Designing a minibinder against a plant BMT5-like protein

The target is a 25S rRNA (uridine-N(3))-methyltransferase BMT5-like domain-containing protein from malvids, and the sequence used may be a single domain of it.

Target sequence: MLLVGEGDFSFSASLARAFGSATNMIATSLDSRGFLLRNYKKAIANLHELRVRGCIVLHGIDATEIANHSYLGAFKFDRIIYNFPHAGFCSDEPGESQKRRHQLLISLFLKNAKEMIEERGEIHVTHKSNAFFRAWNLEGLAAAVGLRLIREVPFNFTDYPGYRTKYGFGGDKNFNCNPSKTYKFGLFPIMSP

Starting binder, 63 residues: PRYETVRPSSLTTDEAMRIVLRLIQLKQDSDDDDDAAEFRASADALKSGYASGSSELVRIRID

Predicted complex (target, then binder):
Amino acid sequence: MLLVGEGDFSFSASLARAFGSATNMIATSLDSRGFLLRNYKKAIANLHELRVRGCIVLHGIDATEIANHSYLGAFKFDRIIYNFPHAGFCSDEPGESQKRRHQLLISLFLKNAKEMIEERGEIHVTHKSNAFFRAWNLEGLAAAVGLRLIREVPFNFTDYPGYRTKYGFGGDKNFNCNPSKTYKFGLFPIMSP
Amino acid sequence: PRYETVRPSSLTTDEAMRIVLRLIQLKQDSDDDDDAAEFRASADALKSGYASGSSELVRIRID
Repeated sequence: MLLVGEGDFSFSASLARAFGSATNMIATSLDSRGFLLRNYKKAIANLHELRVRGCIVLHGIDATEIANHSYLGAFKFDRIIYNFPHAGFCSDEPGESQKRRHQLLISLFLKNAKEMIEERGEIHVTHKSNAFFRAWNLEGLAAAVGLRLIREVPFNFTDYPGYRTKYGFGGDKNFNCNPSKTYKFGLFPIMSP
Repeated sequence: PRYETVRPSSLTTDEAMRIVLRLIQLKQDSDDDDDAAEFRASADALKSGYASGSSELVRIRID
């Protein structure tokens, strides 16, 4: 599985702990290793745990251009995971300009990830799912690049001990991303089991 | 430094992917430009050999 858009790598670390082994995981961030080590206190511990469990960690990976990456783009993945895509900053109800930038981020990611999944592979996007954000139409963005929504499942932070979203712009508001869902996309609809 | 000899045609896709991406991780972790260049050259040689189904042995730096 390929994870993109990691911040302090706490989500990847939570998965690695739950699996016991992370040899099937490749975890990536846009931020450089040096930036993470300077700016995120927990990044050192998370990166160490990932490597001890056999996860490959790469930095400087742009999720919007990832299919053109000289090494990652040469391979196919069974799952590509992007939790809480963020186009620079977040508020509870961002304006139209922020919405468009965010939708472009997700559209470019989905276009690239589509080229990198196996035939029966899945692309997972976790996102806020209240009425305001449902109007942002993630299913429609995916359909525009030829992906189909397979299913959506509730996302609960209690299922991922140690995972914390890094909202660098969250003022004095609660950052619980409730409700949130993981939207699972694929190349083909699942027929009957 | 440690080196291994690999026959790309003997690798599964998953094995080739893991070796190539681990070499790129080692490249990124290197403070020495010569070490980084050697890891990158190893990754490039293995990626190219795997893509062509080469039976020629490739010597790669793994540490």

The site includes the target's strand residues Ile26 and Ile56 to His59, helical residues Arg51, Tyr71, Leu72 and Ala74, and loop residues such as Ser70 and Phe75 to Phe77. The binder meets it with two helices. All structures here are computed, so every effect on binding is a prediction rather than a measurement. Each variant carries one mutation of the incumbent, the best design so far.

Variant 1. Arg40, in the binder's second helix, only grazes the target's Tyr71. What happens on mutating arginine 40 to phenylalanine? Prediction: Predicted affinity decreases sharply, and the starting design stays. The model finds no reliable placement for the binder, so there are no new contacts to interpret. A rigid aromatic ring may fit poorly here, but that is conjecture.

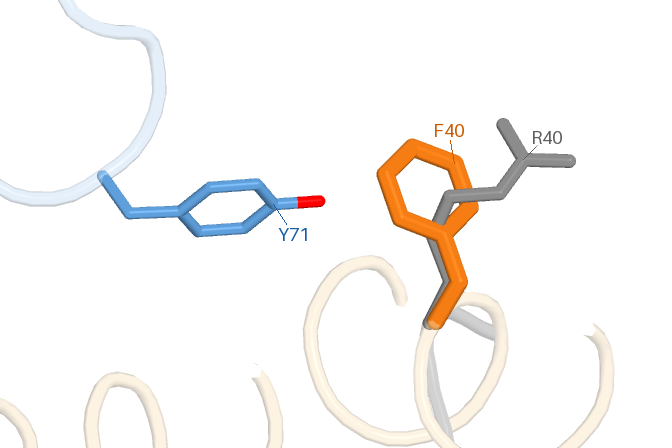
Arginine 40 to phenylalanine near the target's Tyr71, with the old side chain gray, the new one orange and target residues blue. Here and below, any dashes link polar atoms that lie close in one sampled model; some don't hold up in repeat predictions, and the text doesn't count them.

Variant 2. Lys47, also in the second helix, lies against the target's Tyr71 and hydrogen bonds to the backbone of Ser70. What follows from mutating lysine 47 to leucine? Prediction: Predicted affinity increases, making this the incumbent. Leu47 gives up the hydrogen bond but nestles against the target's Tyr71, Ala74 and Phe75. Covering this nonpolar patch probably outweighs the lost polar contact.

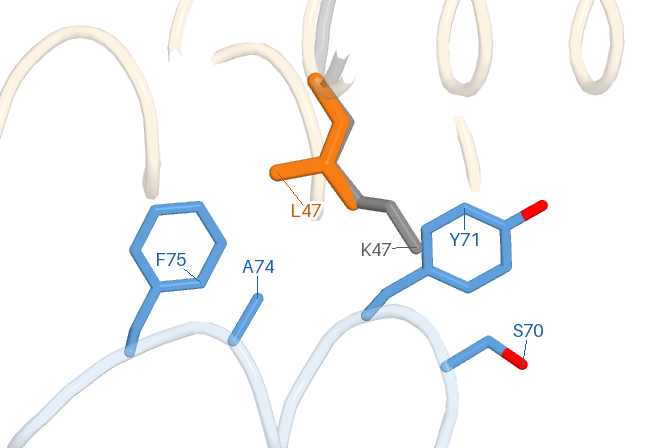
Lysine 47 to leucine, with the target's Ser70, Tyr71, Ala74 and Phe75.

Variant 3. In the binder's first helix, Gln28 touches the target's Leu58 and hydrogen bonds to the backbone of His59. How does the mutation of glutamine 28 to leucine fare? Prediction: The incumbent stays, because predicted affinity decreases. Leu28 still meets Leu58 but cannot form the hydrogen bond, and the binder's Gln25 stops resting on the target's Arg51. The strand's backbone seems to favor a polar partner here.

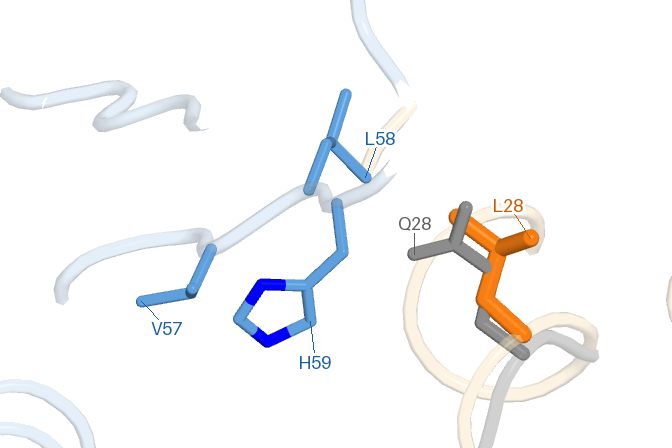
Glutamine 28 to leucine beside the target's Val57, Leu58 and His59.

Variant 4. The binder's Ile24, in the first helix, sits against the target's Leu58 and Tyr71. What is the effect of mutating isoleucine 24 to leucine? Prediction: Predicted affinity is essentially unchanged, so Ile24 is kept. Leu24 has the same partners, and the binder's Ala43 now touches Tyr71. The two isomers apparently fill this nonpolar space about equally well.

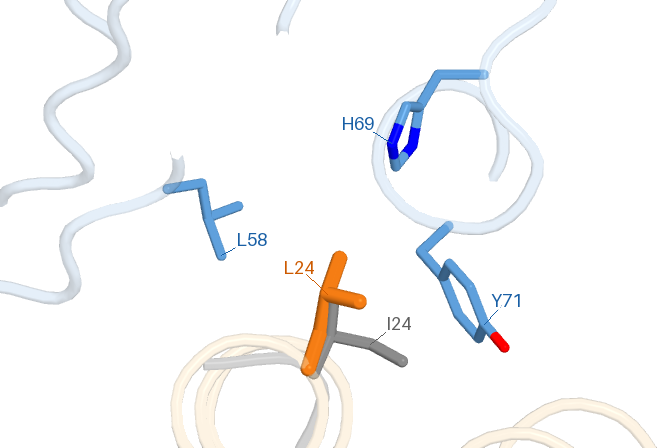
Isoleucine 24 to leucine, with the target's Leu58, His69 and Tyr71.

Variant 5. Tyr50, in the binder's second helix, makes only marginal contact with the target's Phe75. What comes of mutating tyrosine 50 to glutamine? Prediction: There is little change in predicted affinity, and the incumbent stands. Gln50 has no lasting contact with the target, and the binder's Arg18 loses its hydrogen bond to the backbone of the target's Thr23. Neither the ring nor that bond appears essential in this design.

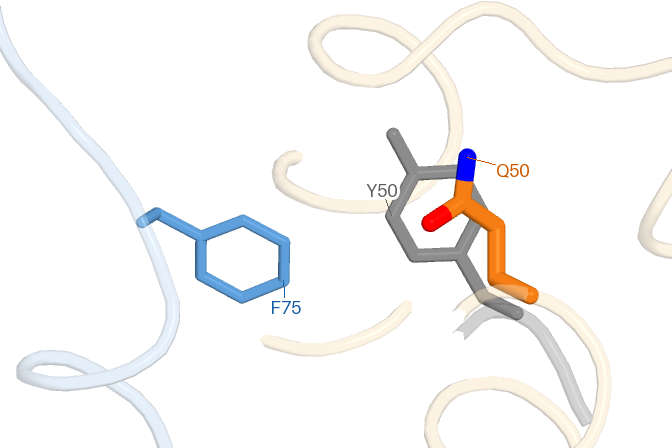
Tyrosine 50 to glutamine near the target's Phe75.

Variant 6. The binder's Gln28 still rests on the target's Leu58 and bonds to the His59 backbone. What about mutating glutamine 28 to valine? Prediction: Predicted affinity decreases, and Gln28 stays. Val28 makes no steady contact with the target, while the binder's Gln25 trades its packing on Arg51 for Val57. Valine is short and, like leucine, has no hydrogen-bonding side chain, which suggests that glutamine's amide matters.

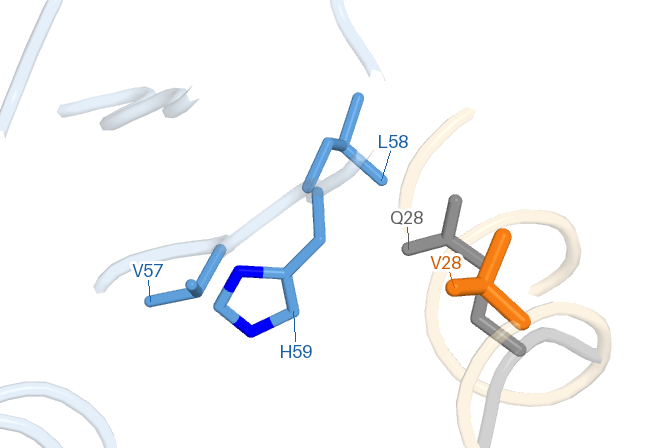
Glutamine 28 to valine beside the target's Val57, Leu58 and His59.

Variant 7. Arg22, in the binder's first helix, just brushes the target's Ile56. What does mutating arginine 22 to glycine do? Prediction: An increase in predicted affinity makes this variant the incumbent. Gly22 is equally peripheral to Ile56, so the contacts do not explain the gain. Glycine usually destabilizes helices, which makes the result hard to generalize.

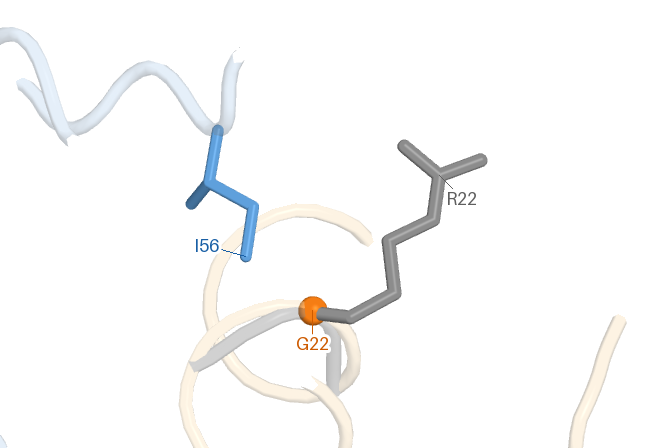
Arginine 22 to glycine near the target's Ile56.

Variant 8. The binder's Leu47 covers the target's Tyr71, Ala74 and Phe75. With Gly22 now present, what happens on mutating leucine 47 to lysine? Prediction: Predicted affinity decreases, so Leu47 remains. Lys47 regains the bond to the Ser70 backbone and touches Ala74, but leaves both aromatic rings. The binder's Arg18 also gains contact with the target's Ile56. This reversal supports the idea that nonpolar coverage is worth more here than the hydrogen bond.

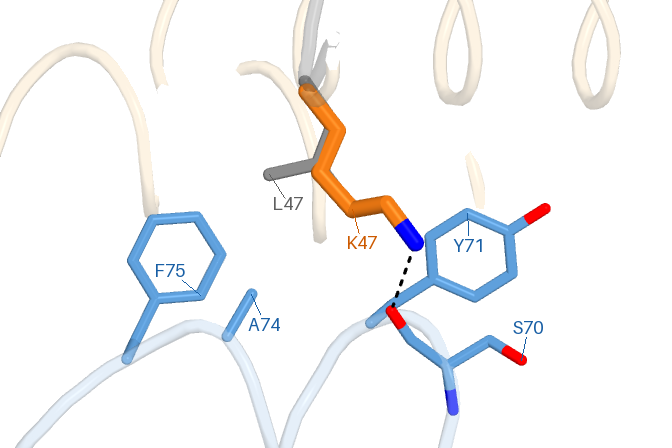
Leucine 47 to lysine, with the target's Ser70, Tyr71, Ala74 and Phe75.

Variant 9. The binder's Arg40 remains at the fringe of the target's Tyr71. How does the design respond to mutating arginine 40 to leucine? Prediction: Predicted affinity holds about level, and Arg40 is retained. Leu40 does settle against Tyr71, showing that an added contact need not bring a gain. Since leucine is tolerated, phenylalanine's problem was probably its size or shape rather than the loss of charge.

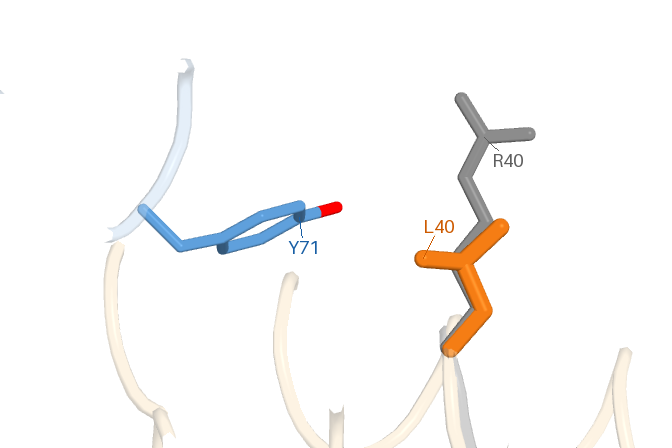
Arginine 40 to leucine near the target's Tyr71.

Variant 10. Ala16, in the binder's first helix, scarcely reaches the target's Phe75. What results from mutating alanine 16 to asparagine? Prediction: The incumbent is kept, with predicted affinity much the same. Asn16 also only skims Phe75, though the binder's Tyr50 now leans on that ring. Position 16 seems peripheral enough to accept a small polar group.

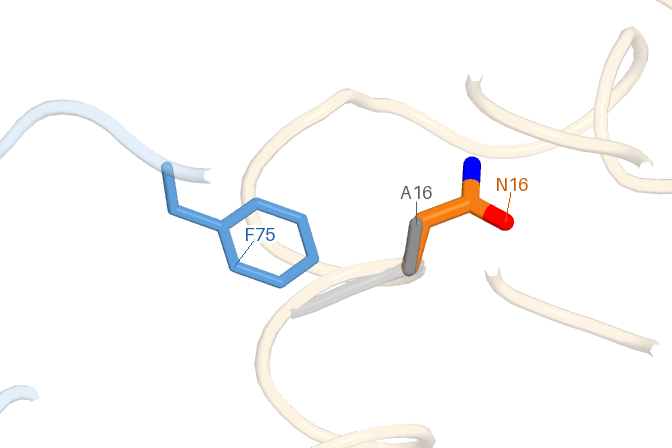
Alanine 16 to asparagine near the target's Phe75.

Variant 11. Asp44, in the binder's second helix, both hydrogen bonds to and lies against the target's Tyr71. What is the outcome of mutating aspartate 44 to leucine? Prediction: Predicted affinity decreases, and Asp44 stays. Leu44 hardly meets Tyr71, although the binder's Ala43 gains contact with it. Tyrosine has a polar hydroxyl as well as a ring, and this position probably serves the hydroxyl, which leucine cannot do.

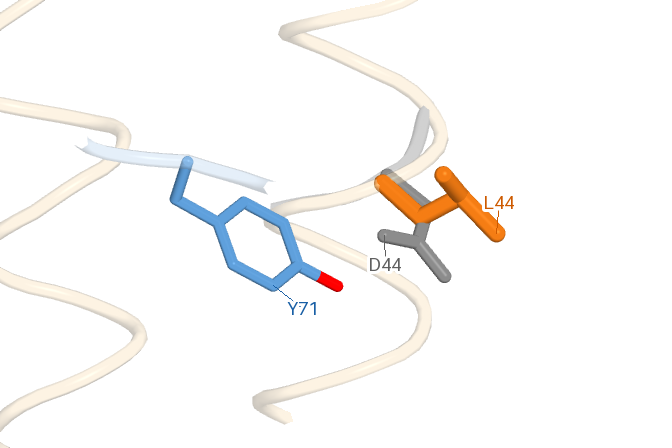
Aspartate 44 to leucine beside the target's Tyr71.

Variant 12. The binder's Ile24 bridges the target's Leu58 and Tyr71. What follows from mutating isoleucine 24 to valine? Prediction: A decrease in predicted affinity leaves the incumbent in place. Val24 keeps both partners, and the binder's Ala43 again touches Tyr71. Valine is a carbon smaller than isoleucine or leucine, so it likely fills the space less completely.

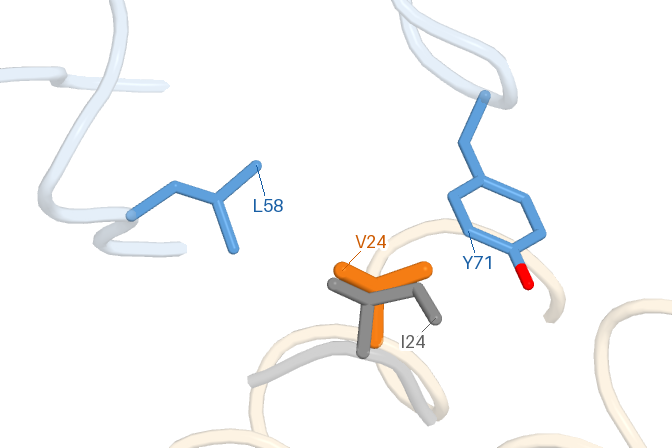
Isoleucine 24 to valine, with the target's Leu58 and Tyr71.

Variant 13. Starting again from the binder's Ile24, against the target's Leu58 and Tyr71, what does mutating isoleucine 24 to asparagine do? Prediction: Predicted affinity decreases greatly, and Ile24 is kept. The binder adopts a different pose, with Asn24 against the target's Glu65. Burying a polar amide between nonpolar side chains is probably costly enough to disfavor the original arrangement.

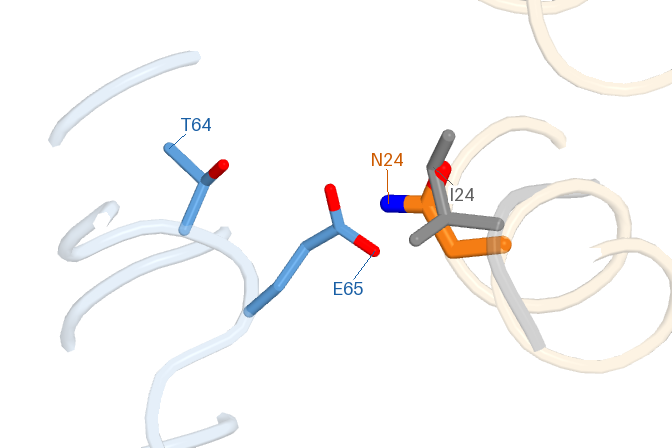
Isoleucine 24 to asparagine, with the target's Thr64 and Glu65 and the earlier binder superimposed on the variant's pose.

Variant 14. The binder's Leu47 rests on the target's Tyr71, Ala74 and Phe75. How does the mutation of leucine 47 to tryptophan fare? Prediction: The decrease in predicted affinity is large, so Leu47 stays. Trp47 touches the same residues, but the binder's Gln28 loses its packing on the target's Leu58, and Asp44 its packing on Tyr71, while Arg18 gains Ile56. The bulky indole may prop the binder away from its other partners.

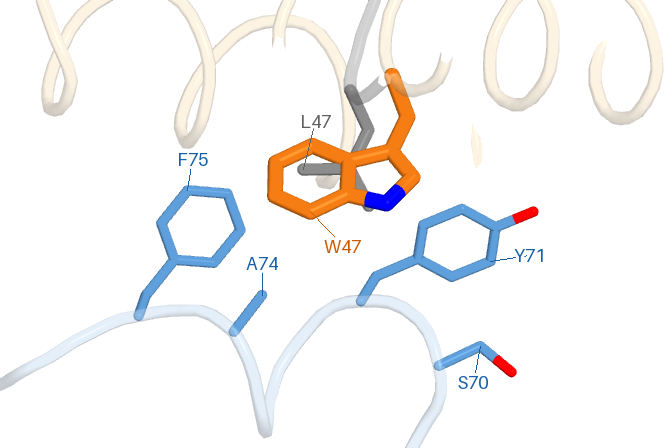
Leucine 47 to tryptophan, with the target's Ser70, Tyr71, Ala74 and Phe75.

Variant 15. Met17, in the binder's first helix, lies across the target's Phe75 and Phe77. What comes of mutating methionine 17 to isoleucine? Prediction: Predicted affinity decreases, and the incumbent stands. Ile17 touches both rings and the binder's Ala16 and Tyr50 gain contact with Phe75, so lost contacts are not the explanation. A shorter, branched side chain may conform to the rings less well than a long, flexible one.

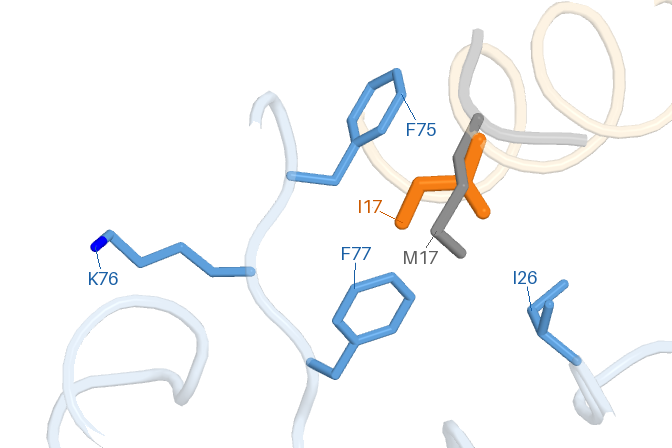
Methionine 17 to isoleucine, with the target's Ile26, Phe75, Lys76 and Phe77.

Variant 16. With the binder's Met17 still on the target's Phe75 and Phe77, what is the effect of mutating methionine 17 to lysine? Prediction: Predicted affinity increases, and this variant becomes the incumbent. Lys17 keeps both rings and adds a hydrogen bond to the backbone of the target's Lys76. Its long carbon chain probably stands in for methionine while its amine supplies the bond. The binder's Tyr50 also meets Phe75, but it did so with isoleucine too, making it a less likely cause.

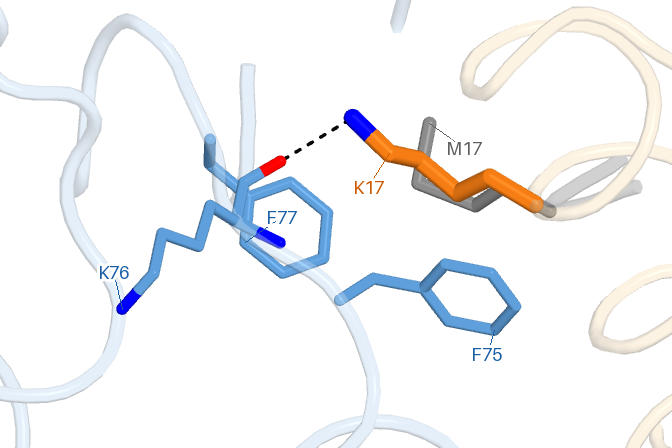
Methionine 17 to lysine, with the target's Phe75, Lys76 and Phe77.

Variant 17. Gln25, in the binder's first helix, rests on the target's Arg51 and Ile56 and hydrogen bonds to Arg51 and the Val57 backbone. What happens on mutating glutamine 25 to leucine? Prediction: Gln25 is retained, as predicted affinity decreases. Leu25 keeps only Ile56, and the binder's Ile24 loses the target's Leu58. The binder's Gln28 picks up a bond to the Val57 backbone, but apparently cannot replace an amide that both donates and accepts hydrogen bonds at position 25.

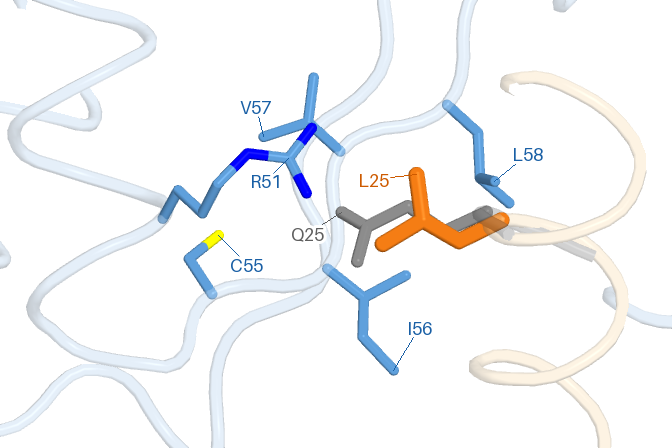
Glutamine 25 to leucine, with the target's Arg51, Cys55, Ile56, Val57 and Leu58.

Variant 18. The binder's Lys17 spans the target's Phe75 and Phe77 and bonds to the Lys76 backbone. What results from mutating lysine 17 to arginine? Prediction: Predicted affinity barely moves, so Lys17 stays. Arg17 reproduces the same contacts, suggesting that either long side chain with a positive, hydrogen-donating tip will serve.

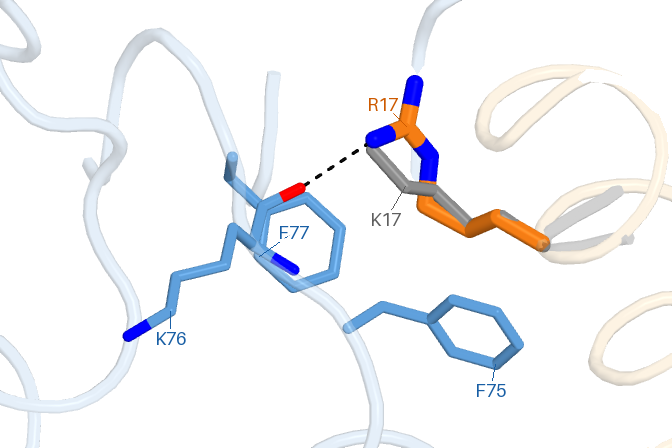
Lysine 17 to arginine, with the target's Phe75, Lys76 and Phe77.

The best design is variant 16, which combines lysine 47 to leucine, arginine 22 to glycine and methionine 17 to lysine. Its predicted affinity is far higher than that of the starting binder, and its interface is modeled with confidence.

Final binder: PRYETVRPSSLTTDEAKRIVLGLIQLKQDSDDDDDAAEFRASADALLSGYASGSSELVRIRID

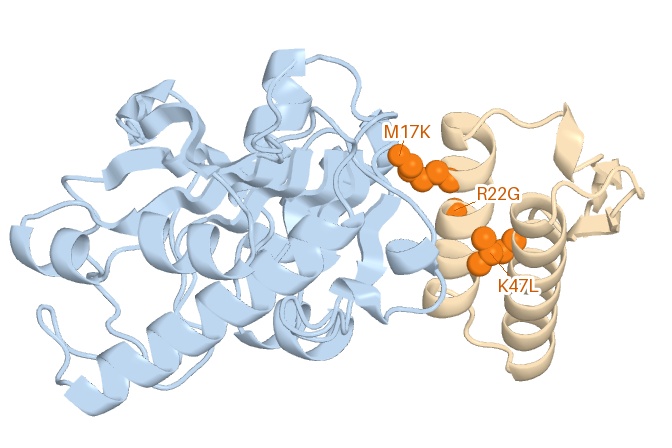
The final complex, with the target pale blue, the binder pale orange and side chains that differ from the start as orange spheres.

The predictions favor a binder that covers the target's nonpolar surface with medium-sized aliphatic side chains: isoleucine or leucine at binder position 24, against the target's Leu58 and Tyr71, and leucine at 47, against Tyr71, Ala74 and Phe75. The binder's Val20 and Leu21 also lie on this surface, and its Arg18 and Asp29 make polar contacts, but none of these was varied.

Around that core, the predictions favor hydrogen-bonding side chains. These are lysine or arginine at binder position 17 for the target's Lys76 backbone, glutamine at 25 for Arg51 and the Val57 backbone, glutamine at 28 for the His59 backbone, and aspartate at 44 for Tyr71. Glycine is favored over arginine at 22 for reasons that remain unclear, and positions 16 and 50 tolerate the polar replacements tried.

The modeled results argue against making binder positions 25, 28 or 44 nonpolar, putting a smaller or polar residue at 24, using isoleucine at 17 or lysine at 47, and introducing bulky aromatic rings at 40 or 47.